Editing a nanobody against olive Membrin-11-like

The starting design is a 126-residue nanobody modelled against a mostly helical surface of Membrin-11-like from Olea europaea subsp. europaea. All structures and binding outcomes here are computed, and none has been measured.

Target sequence, possibly one domain of the protein: MATGGGGNLSELYSNSKRLLLKTRDALERLERLEYKSSSVSSSLSTSNGVVSGTSDDPSIVIRRDIIQIQSLCSDMDRLWRSIAAKSQRDLWKIKVKQVAEEVDSLKASLDKYVSRHQ

Starting nanobody: QVQLVESGGGLVQAGGSLRLSCAASGRTFDILGMGWFRQAQGKEREFVATINVSLDTAYYTNSVKGRFTISRDDATNTVYLQMNSLKPEDTAIYYCAATVKLSVLGAYRPSQYNYWGQGTQVTVSS

Predicted complex (target, then binder):
């Protein structure tokens, strides 16, 4: 599975950006449902109970995707640090930091959503 | 806890096909990756294929690319391994594995996987 730094790093980055977009879209849809549902999130699973895992619950799927983006960031962190050329290493450090900041923002938004529905 | 149950192993002639299944049950909502490892007699358990649940992407060891296809049924947490153009070198016990945290760089390592099935024997005769 492992490949050279630059090529493998580009694939991880592309996957992280695709998953960020998917996750952002899912969170926006979840928040639109909250807005339309004045006091009840009836389309969401019973998030407070013991529930067999399904990929249907939007908040569970968003949380899993956030965890996967964080893992991609960890992988990319290991790769960019080993790049020999300083200019490429600095470029990738910034790109990975931006992904990490975006996923942190999504996590914060999900945490606020979950807190509002407790 | 997650339980994994493999099925579909057996004896097949070289050039033939088999389809392995792995059904996950229990607390499956945390699973981020499911895949297959194999262990031939006298050898270490080796990576075959894994599917990333979030990315819906598959990773394969080089010796099976183009011959094996991993797929996942979203509704049932079941993973399949379609094995075509089987060779005697594919003979092994095939183990299903699942993890709650999948590093793409480490997907080939057995230590990345939290749950394991009992294994199913695949025998490919000349």
């Amino acid at each position: 599975m492992a490949t050279g730094g630059g090529g493998n790093l580009s694939e991880l980055y592309s996957n992280s950006k695709r998953l960020l977009l998917k996750t952002r879209d899912a969170l926006e849809r979840l928040e639109r449902l909250e807005y339309k549902s004045s006091s009840v999130s009836s389309s969401l699973s019973t998030s407070n109970g013991v529930v067999s895992g399904t990929s249907d619950d939007p908040s569970i799927v968003i949380r899993r995707d956030i965890i996967q983006i964080q893992s991609l960031c960890s992988d990319m962190d290991r790769l960019w640090r080993s790049i020999a050329a300083k200019s490429q290493r600095d470029l990738w450090k910034i790109k990975v930091k931006q992904v990490a900041e975006e996923v942190d923002s999504l996590k914060a938004s999900l945490d606020k959503y979950v807190s509002r529905h407790q | 806890q997650v339980q994994l149950v493999e099925s579909g192993g057996g004896l097949v002639q070289a050039g033939g096909s088999l389809r392995l299944s792995c059904a996950a049950s229990g607390r499956t909502f945390d699973i981020l990756g499911m895949g297959w490892f194999r262990q031939a007699q006298g050898k270490e358990r080796e990576f075959v294929a894994t599917i990333n649940v979030s990315l819906d992407t598959a990773y394969y060891t080089n010796s099976v690319k183009g011959r094996f296809t991993i797929s996942r049924d979203d509704a049932t947490n079941t993973v399949y391994l379609q094995m075509n153009s089987l060779k005697p070198e594919d003979t092994a016990i095939y183990y299903c594995a699942a993890t709650v945290k999948l590093s793409v760089l480490g997907a080939y390592r057995p230590s990345q996987y939290n749950y394991w099935g009992q294994g199913t024997q695949v025998t490919v005769s000349s």

Numbering runs sequentially along each chain, not by an antibody scheme. In the binder's first loop, CDR1, F29 rests on target I60, and L32 on target R64 and I67. In CDR2, N52 and S54 hydrogen-bond to target Q68 and D65 respectively, while L55 lies against target N15, L19 and L72. In CDR3, the L102 backbone bonds to target Q68 and S71, and S103, V104 and L105 all hydrogen-bond to target D75.

1. Is the L55→F candidate predicted to bind worse than the starting design, our first baseline? Yes, far worse, so L55 stays. This CDR2 leucine nestles against target N15, L19 and L72, and its backbone bonds to target R18. With phenylalanine, the binder has no reliable placement. The larger, rigid ring may not fit where the branched chain does.

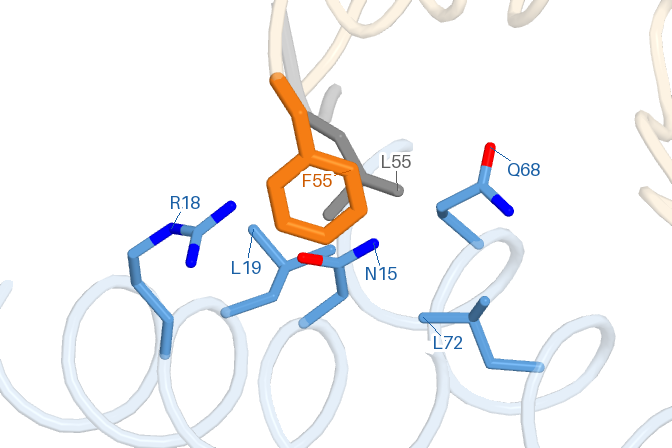
L55→F near target N15, R18, L19 and L72, with the old side chain gray, the new one orange and target residues blue. Each close-up shows one of several predicted models, with close polar atoms joined by dashes; the discussion ignores those that don't recur across predictions.

2. If I introduce N52→Y, does binding go down? Yes, predicted binding drops sharply, and the baseline stands. In CDR2, N52 hydrogen-bonds to target Q68, whereas the tyrosine candidate finds no convincing pose. A plausible reading is that a bulky aromatic ring is too much for the space beside Q68.

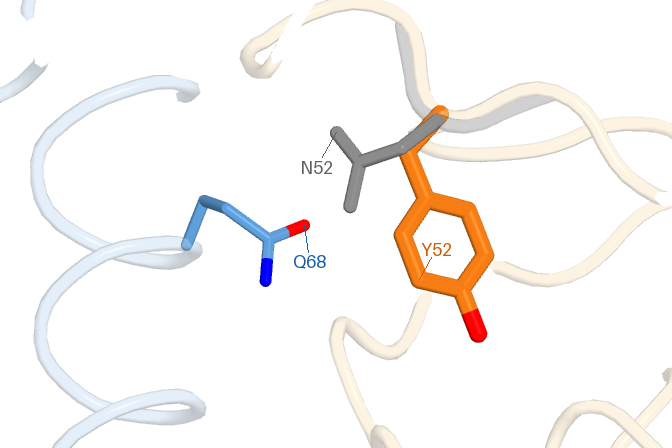
N52→Y beside target Q68, with the candidate laid onto the earlier pose.

3. How does S54→D compare with the baseline? It is predicted to underperform by a wide margin and is dropped. S54 in CDR2 touches target L19 and Q68 and hydrogen-bonds to target D65. With aspartate, the pose is uncertain, perhaps because a negative charge now faces the acidic D65 in place of a hydrogen-bond donor.

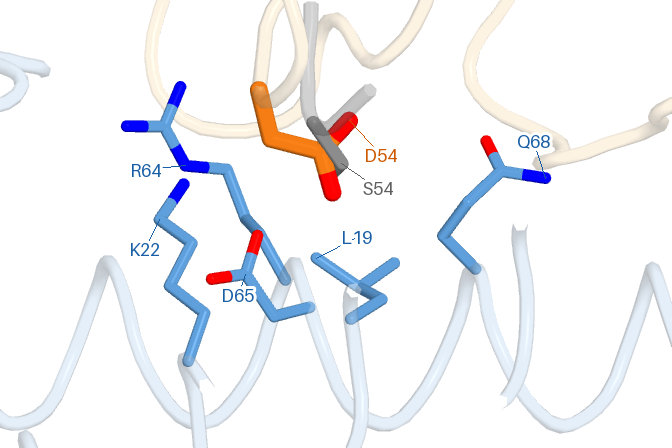
S54→D laid onto the earlier pose, among target L19, K22, R64, D65 and Q68.

4. Is the G106→E candidate worse at binding than the baseline? No, it is predicted to be better and becomes the baseline. G106 in CDR3 has no lasting target contact, but glutamate forms a salt bridge with target R78. That charge pairing probably helps. New packing also appears between binder L105 and target R78, binder N52 and target Q68, and binder Y59 and target G6.

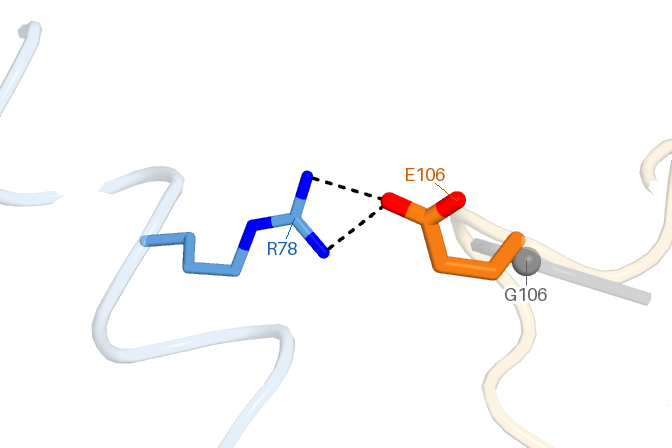
G106→E beside target R78.

5. So if I introduce F29→S, does binding go down? No, it holds about steady in the prediction, and the baseline keeps F29. The CDR1 ring rests on target I60, while serine only brushes target S55, I60 and R64. The aromatic contact apparently contributes little.

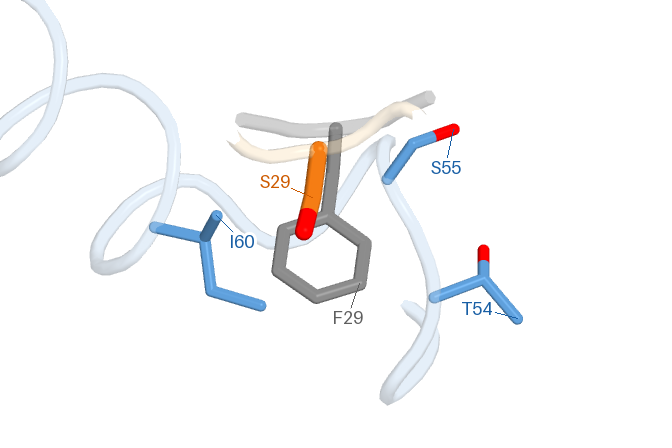
F29→S with target T54, S55 and I60.

6. How do L32→Q, S103→N and V104→S together affect the binder? The candidate is predicted to fall far below the baseline, and none is kept. In CDR1, position 32 loses its packing against target R64 and I67. In CDR3, position 103 loses its bond to target D75, and position 104 leaves target L12 and D75 to bond with target R24 and E102 in a different pose. Losing two hydrophobic side chains may undermine the original fit, but no single edit can be blamed.

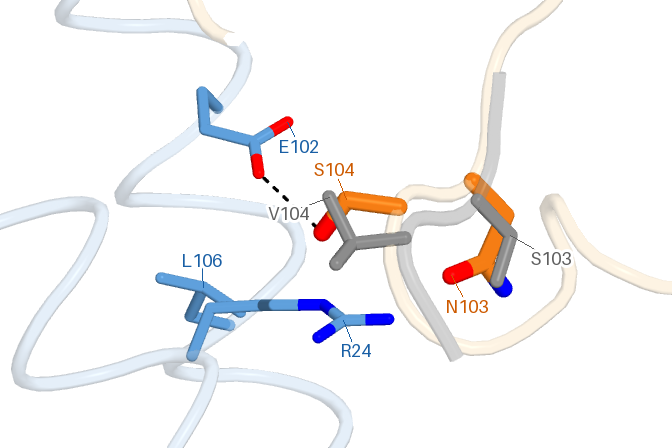
V104→S and S103→N with target R24, E102 and L106, the old binder laid onto the new pose.

7. Does the L105→R candidate bind worse than the baseline? Yes, it is modelled as far worse, so L105 stays. This CDR3 leucine sits against target G7, D75, R78 and L79, and arginine leaves no dependable pose. Although D75 is acidic, a long, positive side chain probably suits neither the hydrophobic L79 nor the like-charged R78.

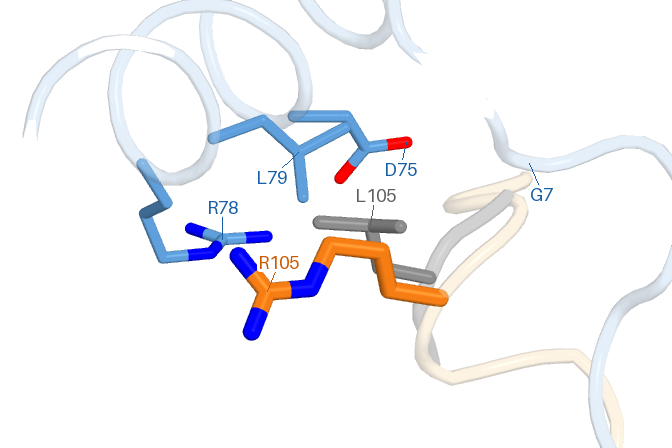
L105→R among target G7, D75, R78 and L79.

8. If I introduce L102→F, does binding fall? No, predicted binding rises, and the edit joins G106→E in the baseline. This CDR3 position keeps its backbone bond to target S71 but loses the one to target Q68. Binder L32 now packs against Q68 and bonds to it through the backbone, leaving target I67. Binder L55 gains packing against target R18, and binder L105 leaves target G7. The ring shows no new contact of its own, so the benefit may come from how the loops settle.

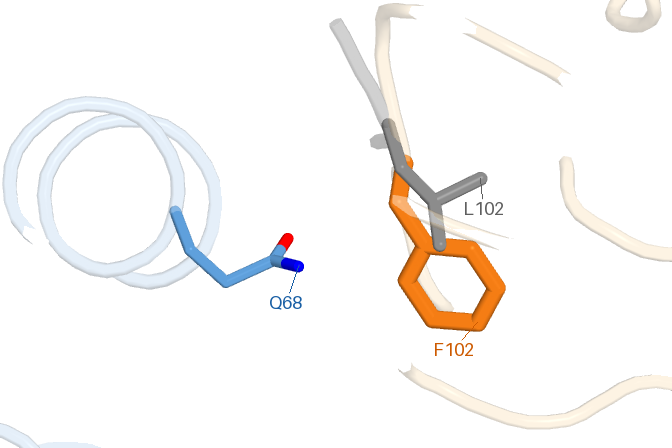
L102→F beside target Q68.

9. How does S103→G fare against the baseline? It is predicted to underperform and is set aside. The CDR3 serine hydrogen-bonds to target D75, while glycine only grazes target S71 and D75. Binder F102 regains a backbone bond to target Q68, but binder L32 loses its hold on Q68, and binder L55 its packing against target R18. The missing hydroxyl and a looser backbone are plausible causes.

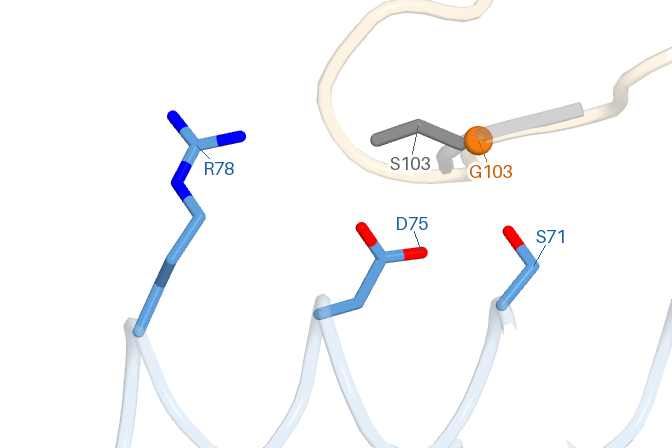
S103→G with target S71, D75 and R78.

10. Is the S103→I candidate worse at binding than the baseline? Yes, far worse by prediction, so S103 stays. Isoleucine leans on target S71, but its side chain cannot hydrogen-bond to target D75. Binder F102 loses its backbone bond to S71, and binder L55 its packing against target R18. New bonds from binder S54 to target Q68 and binder L105 to D75 do not appear to compensate. Hydrophobic bulk here seems more costly than simply removing the hydroxyl.

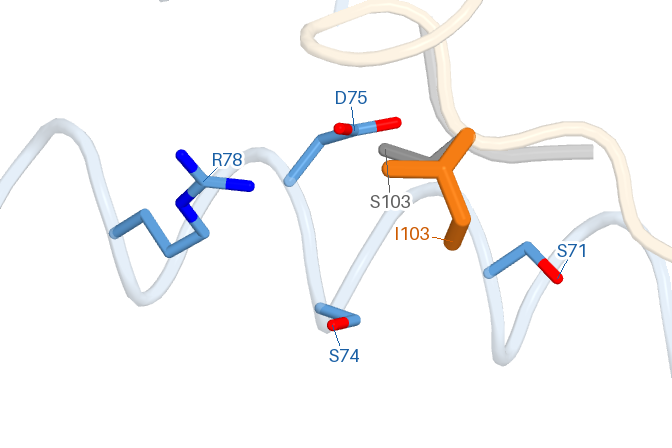
S103→I with target S71, S74, D75 and R78.

11. If I introduce F29→S, N52→L and K101→L together, does binding go down? No, it is predicted to go up, and all three enter the baseline. In CDR1, S29 gives up firm contact with target I60. In CDR2, L52 keeps the packing against target Q68 without asparagine's hydrogen bond. In CDR3, L101 lightly touches target I67 and S71, where lysine has no stable contact. Binder F102 gains packing and a backbone bond with Q68, as binder L32 loses its bond there. Since F29→S alone is about neutral on an earlier baseline, the gain probably involves one or both leucines, though neither is tested alone.

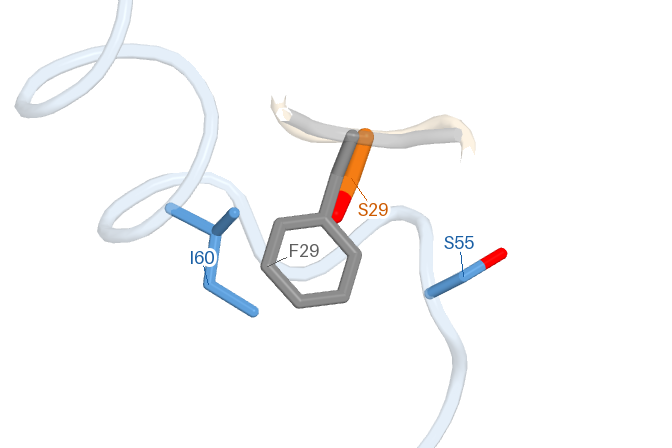
F29→S with target S55 and I60.

12. How does D30→I affect the binder? Its predicted binding roughly matches the baseline, which keeps D30. The CDR1 aspartate only skims target R64, and isoleucine only skims target I60 and R64. The position seems too peripheral for this change in chemistry to matter much.

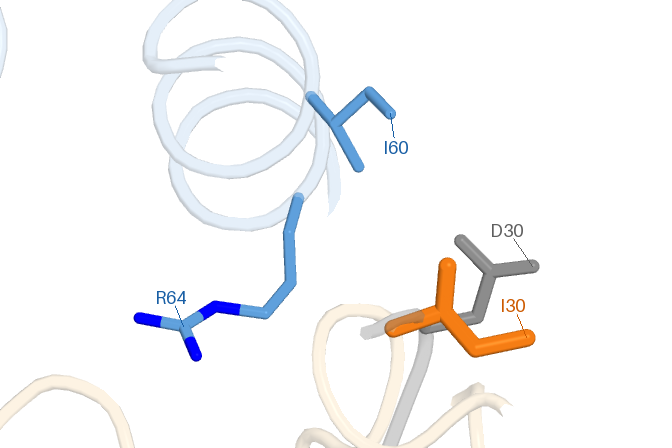
D30→I near target I60 and R64.

13. Is the candidate with L105→I, E106→N and A107→G worse than the baseline? Yes, it is predicted to bind worse, and these CDR3 edits are dropped. I105 touches target G7, D75 and L79 but lacks leucine's packing against target R78. N106 only brushes R78, losing the salt bridge. Position 107 has no lasting contact either way, and binder Y108 gains one with target M1. A looser grip on R78 is a likely cause, but the edits cannot be separated.

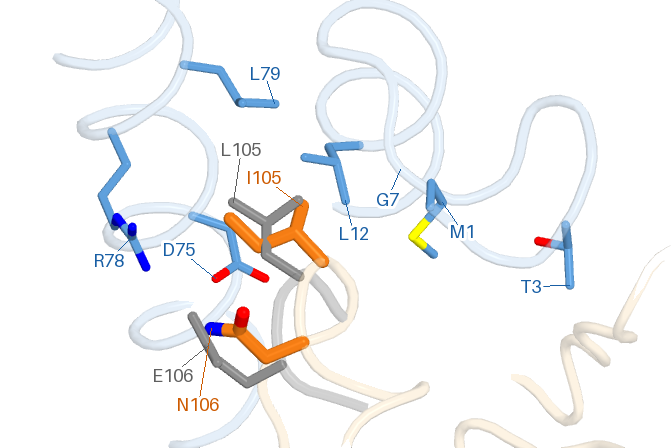
L105→I and E106→N with target residues including G7, D75, R78 and L79.

14. So if I introduce Y108→S, does binding drop? No, computed binding stays about level, and the baseline is unchanged. Neither tyrosine nor serine at this CDR3 position keeps contact with the target, which suggests why the ring is dispensable.

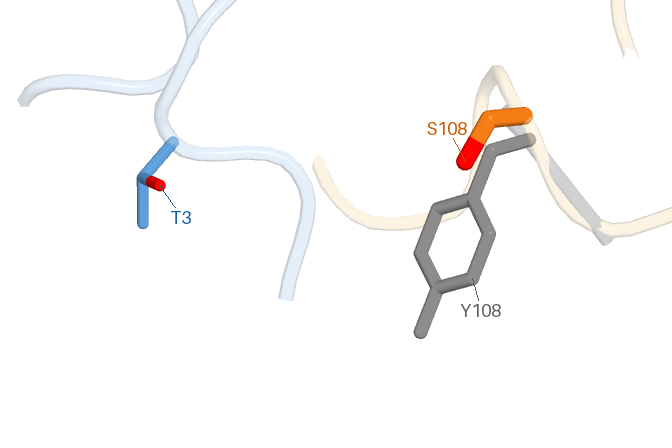
Y108→S with target T3.

15. How does Y108→H compare with the baseline? It is expected to bind about as well, and Y108 stays. Histidine makes glancing contact with target M1, where tyrosine has no stable partner. That touch at the chain's end appears to add little.

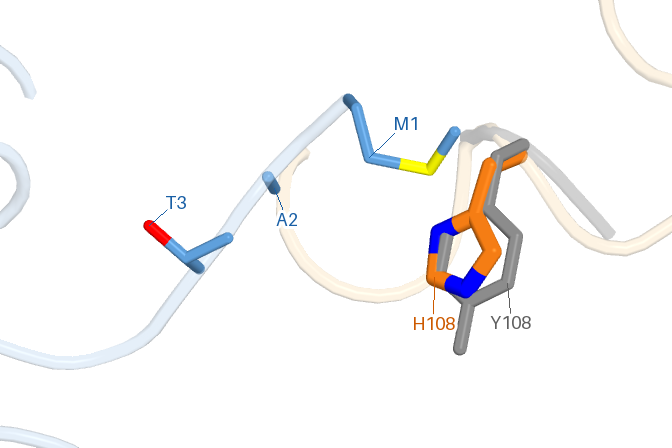
Y108→H with target M1, A2 and T3.

The best design overall is candidate 11, which carries F29→S, N52→L, K101→L, L102→F and G106→E. It is predicted to bind far better than the start, with a confidently modelled interface.

Its sequence: QVQLVESGGGLVQAGGSLRLSCAASGRTSDILGMGWFRQAQGKEREFVATILVSLDTAYYTNSVKGRFTISRDDATNTVYLQMNSLKPEDTAIYYCAATVLFSVLEAYRPSQYNYWGQGTQVTVSS

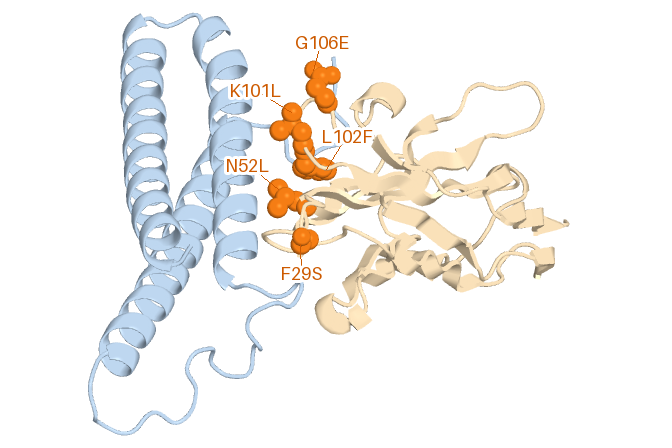
The final complex, with the target pale blue, the binder pale orange and side chains that differ from the start as orange spheres.

What does this target want from a binder? The predictions favor a CDR3 that follows the target helix from Q68 to L79. Binder F102 makes backbone bonds to target Q68 and S71, and does better than leucine. Binder S103 offers a small hydroxyl group to target D75. The hydrophobic binder residues V104 and L105 cover target L12 and L79 respectively, and the acidic binder E106 pairs with target R78.

In CDR2, they favor a small, neutral hydrogen-bond donor at 54 facing target D65, and leucine at 55 against target N15, R18 and L19. Leucine at 52 fits against target Q68, so a side-chain hydrogen bond seems optional there. In CDR1, L32 lies against target R64 and I67, though neither it nor binder V104 is edited alone. Binder positions 29, 30 and 108 tolerate the edits tried.

The predictions argue against tyrosine at binder position 52, aspartate at 54, phenylalanine at 55, glycine or isoleucine at 103, arginine at 105, and combinations that give up the contacts with target D75 or R78.